Scientist: The target is a PadR family transcriptional regulator from unclassified Candidatus Gracilibacteria, possibly just one domain of it: MENKIQSQMRKGILDFLILGILKKGETYGAEIIETLKESDLIVVEGTVYPLLSRLIKDSMISYYWVESDSGHPRKYFKLTKSGEDAFDLMGKSWSEIKNTVQKILEK

The starting design is a minibinder of 76 residues: SRRALKRRIARELQRRFPNYKDESYKEAVAILAADDDDDDDDDDDDDDDAIKDALEILKRAYPELAEVVKEILLND

Backbone model:
Amino acid sequence: MENKIQSQMRKGILDFLILGILKKGETYGAEIIETLKESDLIVVEGTVYPLLSRLIKDSMISYYWVESDSGHPRKYFKLTKSGEDAFDLMGKSWSEIKNTVQKILEK
Amino acid sequence: SRRALKRRIARELQRRFPNYKDESYKEAVAILAADDDDDDDDDDDDDDDAIKDALEILKRAYPELAEVVKEILLND
Repeated sequence: MENKIQSQMRKGILDFLILGILKKGETYGAEIIETLKESDLIVVEGTVYPLLSRLIKDSMISYYWVESDSGHPRKYFKLTKSGEDAFDLMGKSWSEIKNTVQKILEK
Repeated sequence: SRRALKRRIARELQRRFPNYKDESYKEAVAILAADDDDDDDDDDDDDDDAIKDALEILKRAYPELAEVVKEILLND
């Protein structure tokens, strides 16, 4: 029950947080996952990588391949212009949600 | 169904290559293994897109694993 409720409430937050991480700088998926884990979110690779794939399809992020001296190429993700605009709208939406919660639940 | 095929590809990759730690491998497997807590009411196009995405990742980053996926698809 609680995990399902938490999962439903987290879906929009994870999008917003990933875009926010990439607004600070492009990086690879393992770093995004580590940043989310360090912030006391219970996230796993099985959750984050499919979400990155969907953000690419929605044109919110893009990526390029980075060659490795001794390993396989890997994706580095970056925010698109549409992703920057979406991040700004998500920030406004979260602020409005906060205000609505305060109005309803505090009195 | 396409979701069952998607899942089977993920399991077969993990069975054959359990020690791979490469990020592109992990990404491809995660995309293939992804499930919602919802039942099976999904669009087959979404599952086909996941298979295509995983295959494209492997073709670019890990061609020998891409061939394994192609073999699984041929035997479906």

Where does it sit?

Colleague: Its second and third helices meet the target's helical residues Gly29, Ala30, Glu45, Tyr49 and Lys57, along with Trp65, Arg74 and Lys75 on strands and Glu67, His72 and Pro73 in a loop. All structures and outcomes here come from computation, not from experiment. Each mutant is built on the current lead and compared with it, beginning with the starting design.

Scientist: Take the binder's Glu27 to Asp, Asp53 to Ser, Ile57 to Phe and Arg60 to Thr. What do the original residues touch?

Colleague: On the target, Glu27 meets Tyr49 and pairs with Lys75, Asp53 pairs with Lys57, and Ile57 leans on Lys75. Arg60 lies against Trp65 and Pro73 and forms a salt bridge with Glu67. The mutant is predicted to bind far worse, with no reliable placement. Shortening or removing several charged side chains probably costs too much.

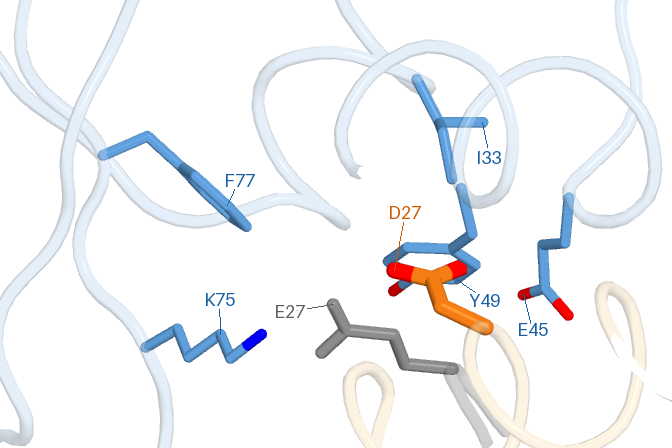
Glu27 to Asp is overlaid on the earlier pose near the target's Tyr49 and Lys75, with the old side chain gray, the new one orange and target residues blue. Each close-up shows one of several predicted models, with close polar atoms joined by dashes; the text follows the consensus of the predictions, so the two can differ.

Scientist: What about Lys26 to Asp, Ile31 to Ala, Ala61 to Leu and Glu67 to Tyr in the binder?

Colleague: Lys26 pairs with the target's Glu45, Ile31 grazes Pro50 and Ser53, and Ala61 nestles against Trp65 and Pro73, hydrogen bonding to His72 through its backbone. The binder's Glu67 has no lasting partner. Predicted binding is far worse, and the pose is uncertain. Aspartate may repel the target's Glu45, and leucine may crowd its Pro73.

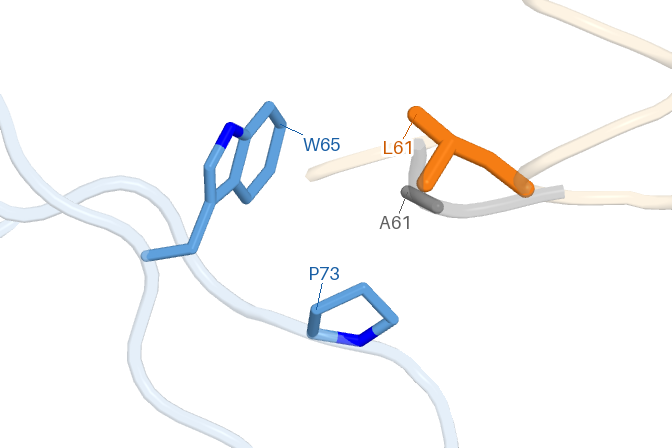
Ala61 to Leu is shown beside the target's Trp65 and Pro73.

Scientist: And Ser24 to Asp, Ile31 to Thr, Arg60 to Asn and Tyr62 to Gln?

Colleague: Ser24 hydrogen bonds to the backbone of the target's Pro73, and Tyr62 rests on His72, while Ile31 and Arg60 sit as before. This mutant is also predicted to bind far worse. Without a trustworthy pose, I can only suspect that it loses too much grip on the target's loop.

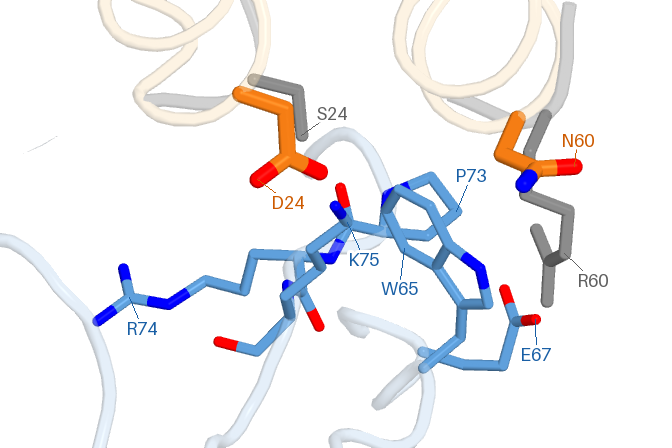
Arg60 to Asn and Ser24 to Asp are overlaid on the earlier pose near the target's Trp65, Glu67 and Pro73.

Scientist: Suppose the binder takes Asp22 to Ala, Glu23 to His, Lys26 to Glu and Glu27 to Asp.

Colleague: Asp22 touches the target's His72. Glu23 lies by Tyr28, hydrogen bonds to Tyr49 and the backbone of Gly29 and Ala30, and pairs with Arg74. Lys26 and Glu27 hold their salt bridges. The prediction is worse binding, in a shifted pose. Ala22 and Glu26 lose contact, while His23 and Asp27 both turn to the target's Arg74, which apparently cannot replace the original network.

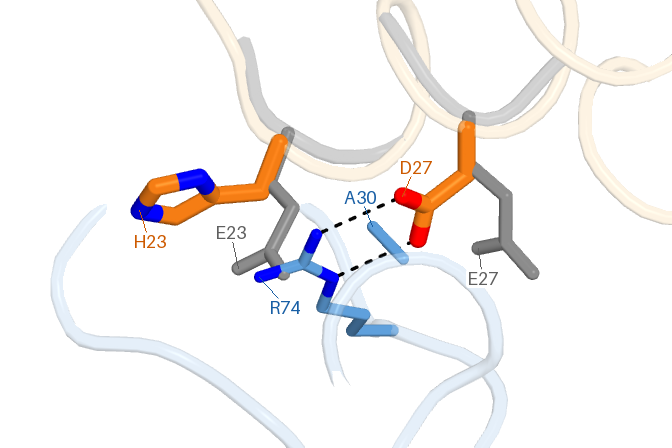
Glu23 to His and Glu27 to Asp appear near the target's Ala30 and Arg74, with the old binder laid onto the new pose.

Scientist: How about Lys26 to Arg, Glu27 to Met, Asp36 to Asn and Asp46 to Glu?

Colleague: Lys26 pairs with the target's Glu45, and Glu27 spans Tyr49 and Lys75; neither aspartate has a steady partner. This mutant is predicted to bind better and becomes the current lead. Arg26 keeps the salt bridge. Met27 gives up its ion pair but reaches the target's Phe77 as well as Tyr49 and Lys75. A flexible, nonpolar chain plausibly suits that aromatic patch, though the mutations share the credit.

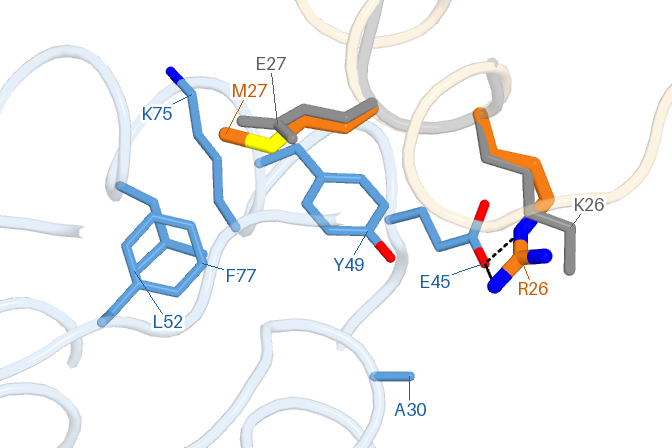
Glu27 to Met and Lys26 to Arg are shown with the target's Glu45, Tyr49, Lys75 and Phe77.

Scientist: From there, what of Ser24 to Pro, Asp49 to Ala, Arg60 to Tyr and Tyr62 to Phe?

Colleague: Asp49 pairs with the target's Lys57, Ser24 bonds to Pro73, Arg60 spans Trp65, Pro73 and Glu67, and Tyr62 meets His72. Binding is predicted to be worse, so the lead stays. Pro24 only skims the loop, Ala49 loses contact, and Phe62 still touches His72. Tyr60 covers the target's Trp65 and Pro73 but cannot form the Glu67 salt bridge, one possible cause.

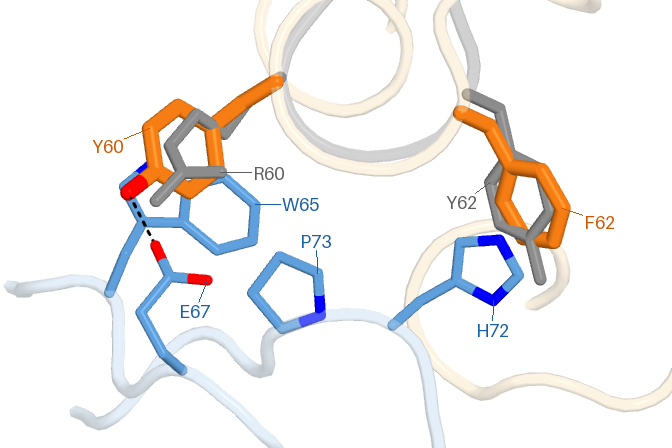
Arg60 to Tyr and Tyr62 to Phe are shown with the target's Trp65, Glu67, His72 and Pro73.

Scientist: What does Arg60 to Leu do alone?

Colleague: Arginine lays its long chain along the target's Trp65 and Pro73 and offers its charge to Glu67. With leucine, the design is predicted to bind worse. Only the Trp65 contact survives, suggesting that this position needs both reach and positive charge.

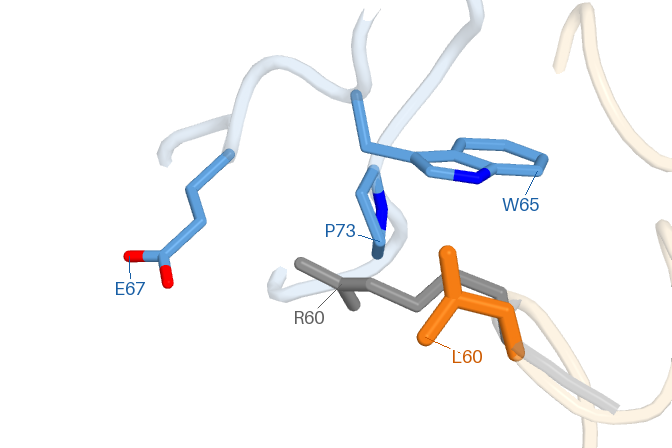
Arg60 to Leu is shown with the target's Trp65, Glu67 and Pro73.

Scientist: And Glu56 to Tyr?

Colleague: The binder's Glu56 just brushes the target's Trp65. Far worse binding is predicted, with no dependable pose. So light a contact doesn't explain that, though a bulky ring may fit poorly against the target's strands.

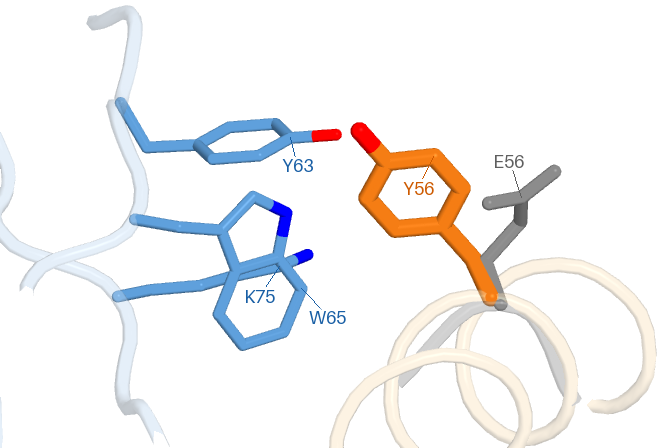
Glu56 to Tyr is overlaid on the earlier pose near the target's Tyr63, Trp65 and Lys75.

Scientist: What happens with Glu23 to Met?

Colleague: Glu23 bonds to the target's Gly29 and Ala30 backbone, Tyr49 and Arg74. The mutant is predicted to bind far worse. Methionine touches the target's Tyr28 and Arg74 but makes none of those polar bonds. Backbone NH groups at the start of a helix are exposed and welcome a carboxylate, which probably explains the loss.

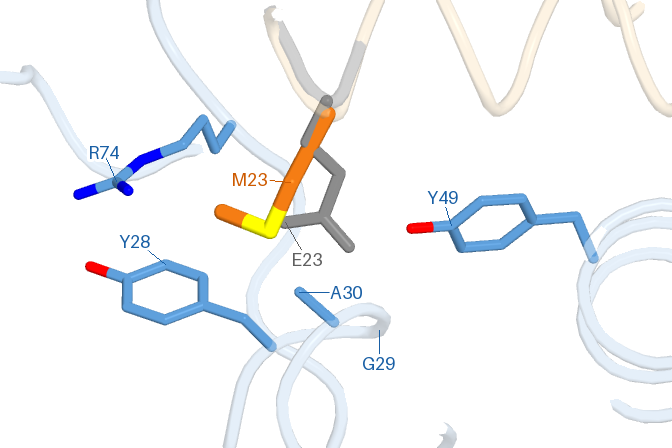
Glu23 to Met is shown with the target's Tyr28, Gly29, Ala30, Tyr49 and Arg74.

Scientist: Consider Glu23 to Leu, Arg26 to Lys, Ala34 to Gly and Asp37 to Leu.

Colleague: Glu23 holds that network, Arg26 pairs with the target's Glu45, Ala34 touches Pro50, and Asp37 pairs with Lys4. Predicted binding is again far worse, and no convincing complex emerges. Given the methionine result, losing the binder's Glu23 could be enough.

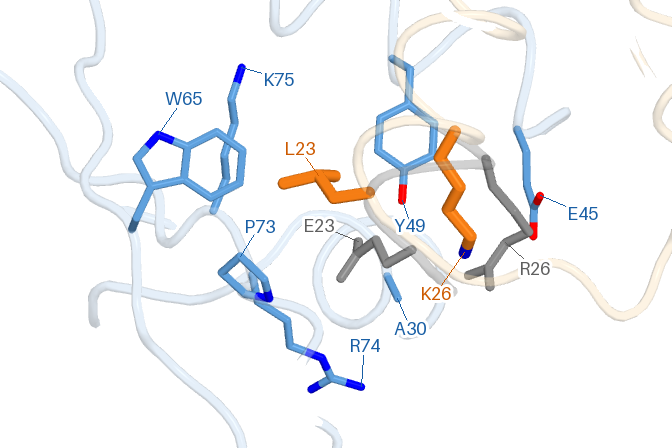
Glu23 to Leu and Arg26 to Lys are shown with the target's Ala30, Glu45, Tyr49 and Arg74.

Scientist: What about Ser24 to Asn, Met27 to Ile, Asp49 to Glu and Asp53 to Asn?

Colleague: On the target, Ser24 bonds to Pro73, Met27 covers Tyr49, Lys75 and Phe77, Asp49 pairs with Lys57, and Asp53 now hydrogen bonds to Ser53. This combination is predicted to bind far worse. Asn24 keeps its bond, but Glu49 loses the salt bridge and Asn53 the hydrogen bond. Ile27 reaches only the target's Tyr49, and the binder's Glu23 loosens. Several small losses may add up.

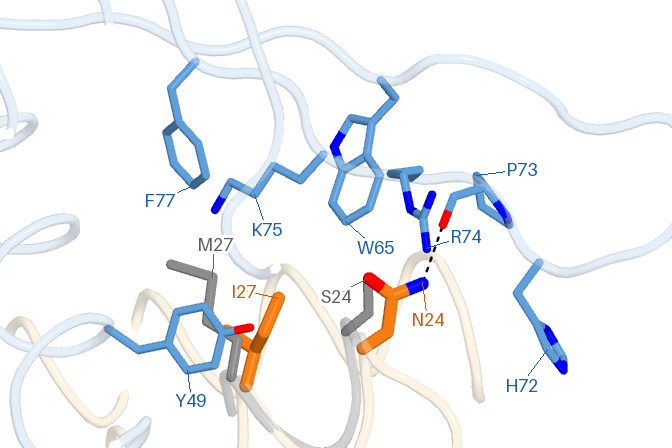
Ser24 to Asn and Met27 to Ile are shown with the target's Tyr49, Pro73, Lys75 and Phe77.

Scientist: And Asp22 to Ala, Ala30 to Asp, Arg60 to Met and Ala61 to Pro in the binder?

Colleague: Asp22 and the backbone of Ala61 meet the target's His72, Ala30 sits against Tyr49, and Arg60 bridges to Glu67. The model predicts far worse binding and cannot settle on a pose. Besides the lost salt bridge, aspartate may put a charge against an aromatic ring, and proline may distort the helix.

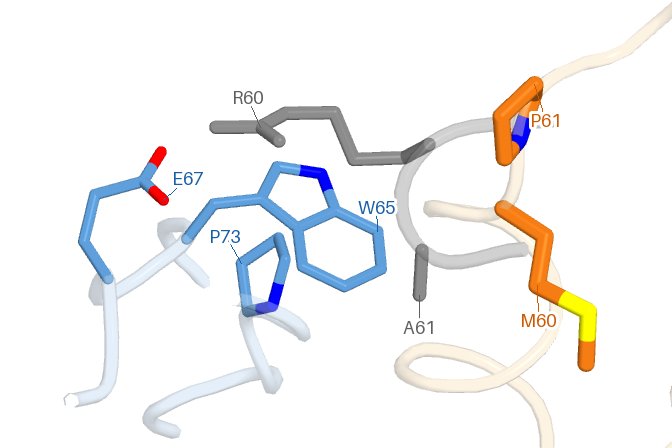
Arg60 to Met and Ala61 to Pro are overlaid on the earlier pose near the target's Trp65, Glu67 and Pro73.

Scientist: How do the binder's Ser24 to Pro, Asp45 to Glu, Asp49 to Ala and Lys70 to Glu fare?

Colleague: Ser24 bonds to the target's Pro73 and Asp49 pairs with Lys57; Asp45 and Lys70 have no regular contact. The mutant is predicted to bind better and takes over as the current lead. Pro24 skims the target's His72 and Pro73, while the binder's Ala49 and, faintly, Glu45 touch Lys57. Asp53 gains a salt bridge to the target's Lys75, and Glu56 engages Tyr63 and Trp65, although Glu23 lets go of Arg74. Proline may steady the start of its helix. Pro24 and Ala49 also appeared in a losing mutant, so the accompanying mutations seem to matter.

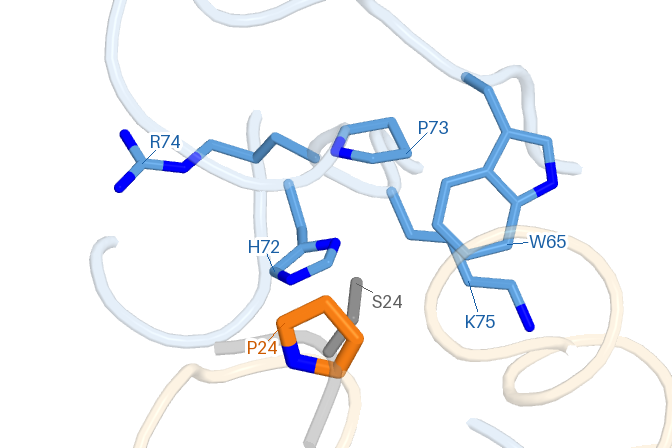
Ser24 to Pro is shown near the target's His72, Pro73 and Arg74.

Scientist: On that lead, what of Pro24 to Gly, Arg26 to Gly, Ala49 to Phe and Glu56 to Phe?

Colleague: Pro24 skims the target's loop, Arg26 pairs with Glu45, Ala49 touches Lys57, and Glu56 meets Tyr63 and hydrogen bonds to Trp65. Binding is predicted to be far worse, and the pose moves. Gly24 grazes the target's His72, Gly26 and Phe49 lose contact, and Phe56 lies on Trp65 and Pro73. The binder's Glu23 loses its hydrogen bonds to the target's Ala30 and Tyr49. The glycines may loosen the helix that positions it.

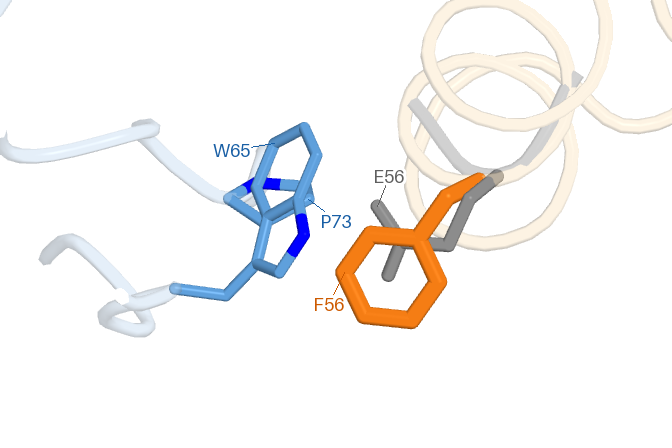
Glu56 to Phe appears beside the target's Trp65 and Pro73, with the old binder laid onto the new pose.

Scientist: What about Ile31 to Ser, Asp37 to Thr, Glu46 to Gln and Arg60 to Phe?

Colleague: Ile31 touches the target's Ser53, Asp37 now pairs with Lys11, Glu46 grazes Arg54 and Lys57, and Arg60 keeps its usual partners. This mutant is predicted to bind far worse, with no credible placement. Losing the binder's Arg60 probably contributes, as may removing acids near basic target residues.

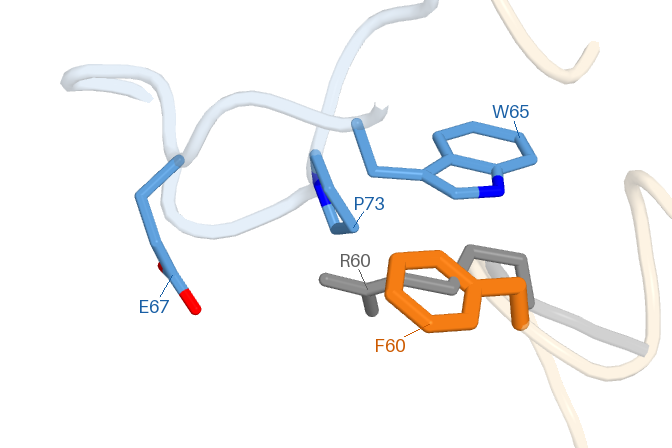
Arg60 to Phe is shown with the target's Trp65, Glu67 and Pro73.

Scientist: And Tyr62 to His alone?

Colleague: The binder's Tyr62 rests against the target's His72. Histidine is predicted to bind better, making this the current lead. It touches His72 only lightly, and the binder's Glu23 loses contact with the target's Gly29, so the contacts don't explain the gain.

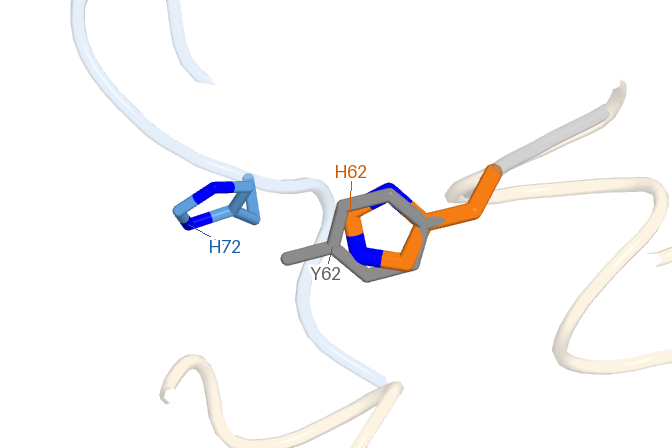
Tyr62 to His is shown beside the target's His72.

Scientist: What does Met27 to Ile do by itself?

Colleague: Met27 stretches across the target's Tyr49, Lys75 and Phe77. The prediction is far worse binding. Isoleucine keeps only Tyr49, and the binder's Glu23 trades its hydrogen bonds with the target's Ala30 and Tyr49 for a salt bridge with Arg74. The shorter, branched chain apparently cannot fill the patch, so being nonpolar is not enough.

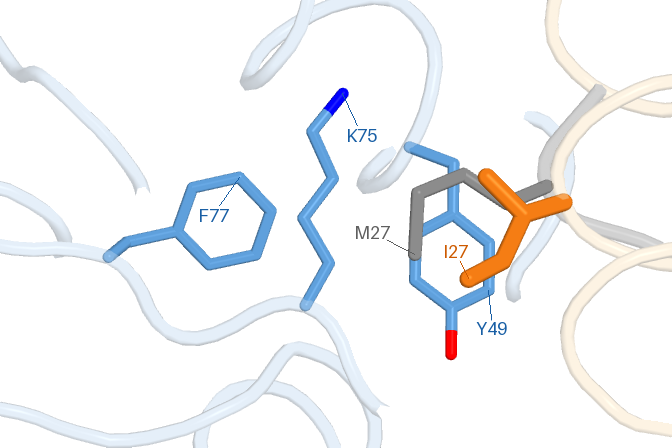
Met27 to Ile is shown with the target's Tyr49, Lys75 and Phe77.

Scientist: Which design comes out best overall?

Colleague: The Tyr62 to His mutant, which also carries Ser24 to Pro, Lys26 to Arg, Glu27 to Met, Asp36 to Asn, Asp45 to Glu, Asp46 to Glu, Asp49 to Ala and Lys70 to Glu. It is predicted to bind far better than the start, with a confidently modelled interface. Its sequence is: SRRALKRRIARELQRRFPNYKDEPYRMAVAILAADNDDDDDDDDEEDDAAIKDALEILKRAHPELAEVVEEILLND

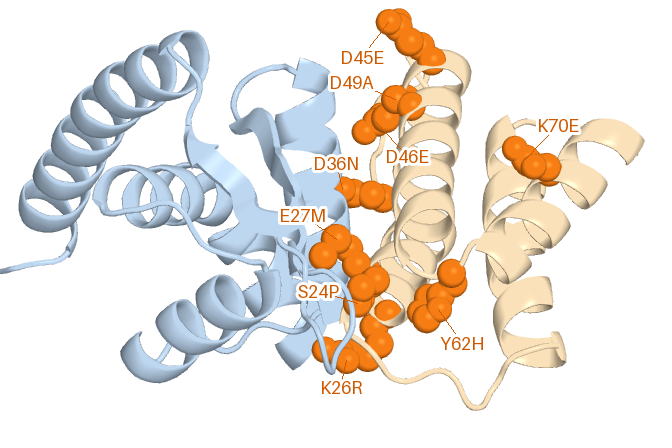
The final complex has the target in pale blue, the binder in pale orange and side chains that differ from the start as orange spheres.

Scientist: So what does this target want from a binder?

Colleague: The predictions favor glutamate at binder position 23 to hydrogen bond with the target's Ala30 backbone and Tyr49, a long, flexible methionine at 27 across Tyr49, Lys75 and Phe77, and arginine at 60 to span Trp65, Pro73 and Glu67. They also favor glutamate at 56 beside the target's Tyr63 and Trp65, and histidine over tyrosine at 62.

Less directly, they support a positive residue at binder position 26 facing the target's Glu45, acids at 37, 46 and 53 facing Arg54 and Lys75, and small side chains at 30 and 61. They argue against nonpolar residues at 23, isoleucine at 27, aromatic rings at 56 and uncharged replacements at 60.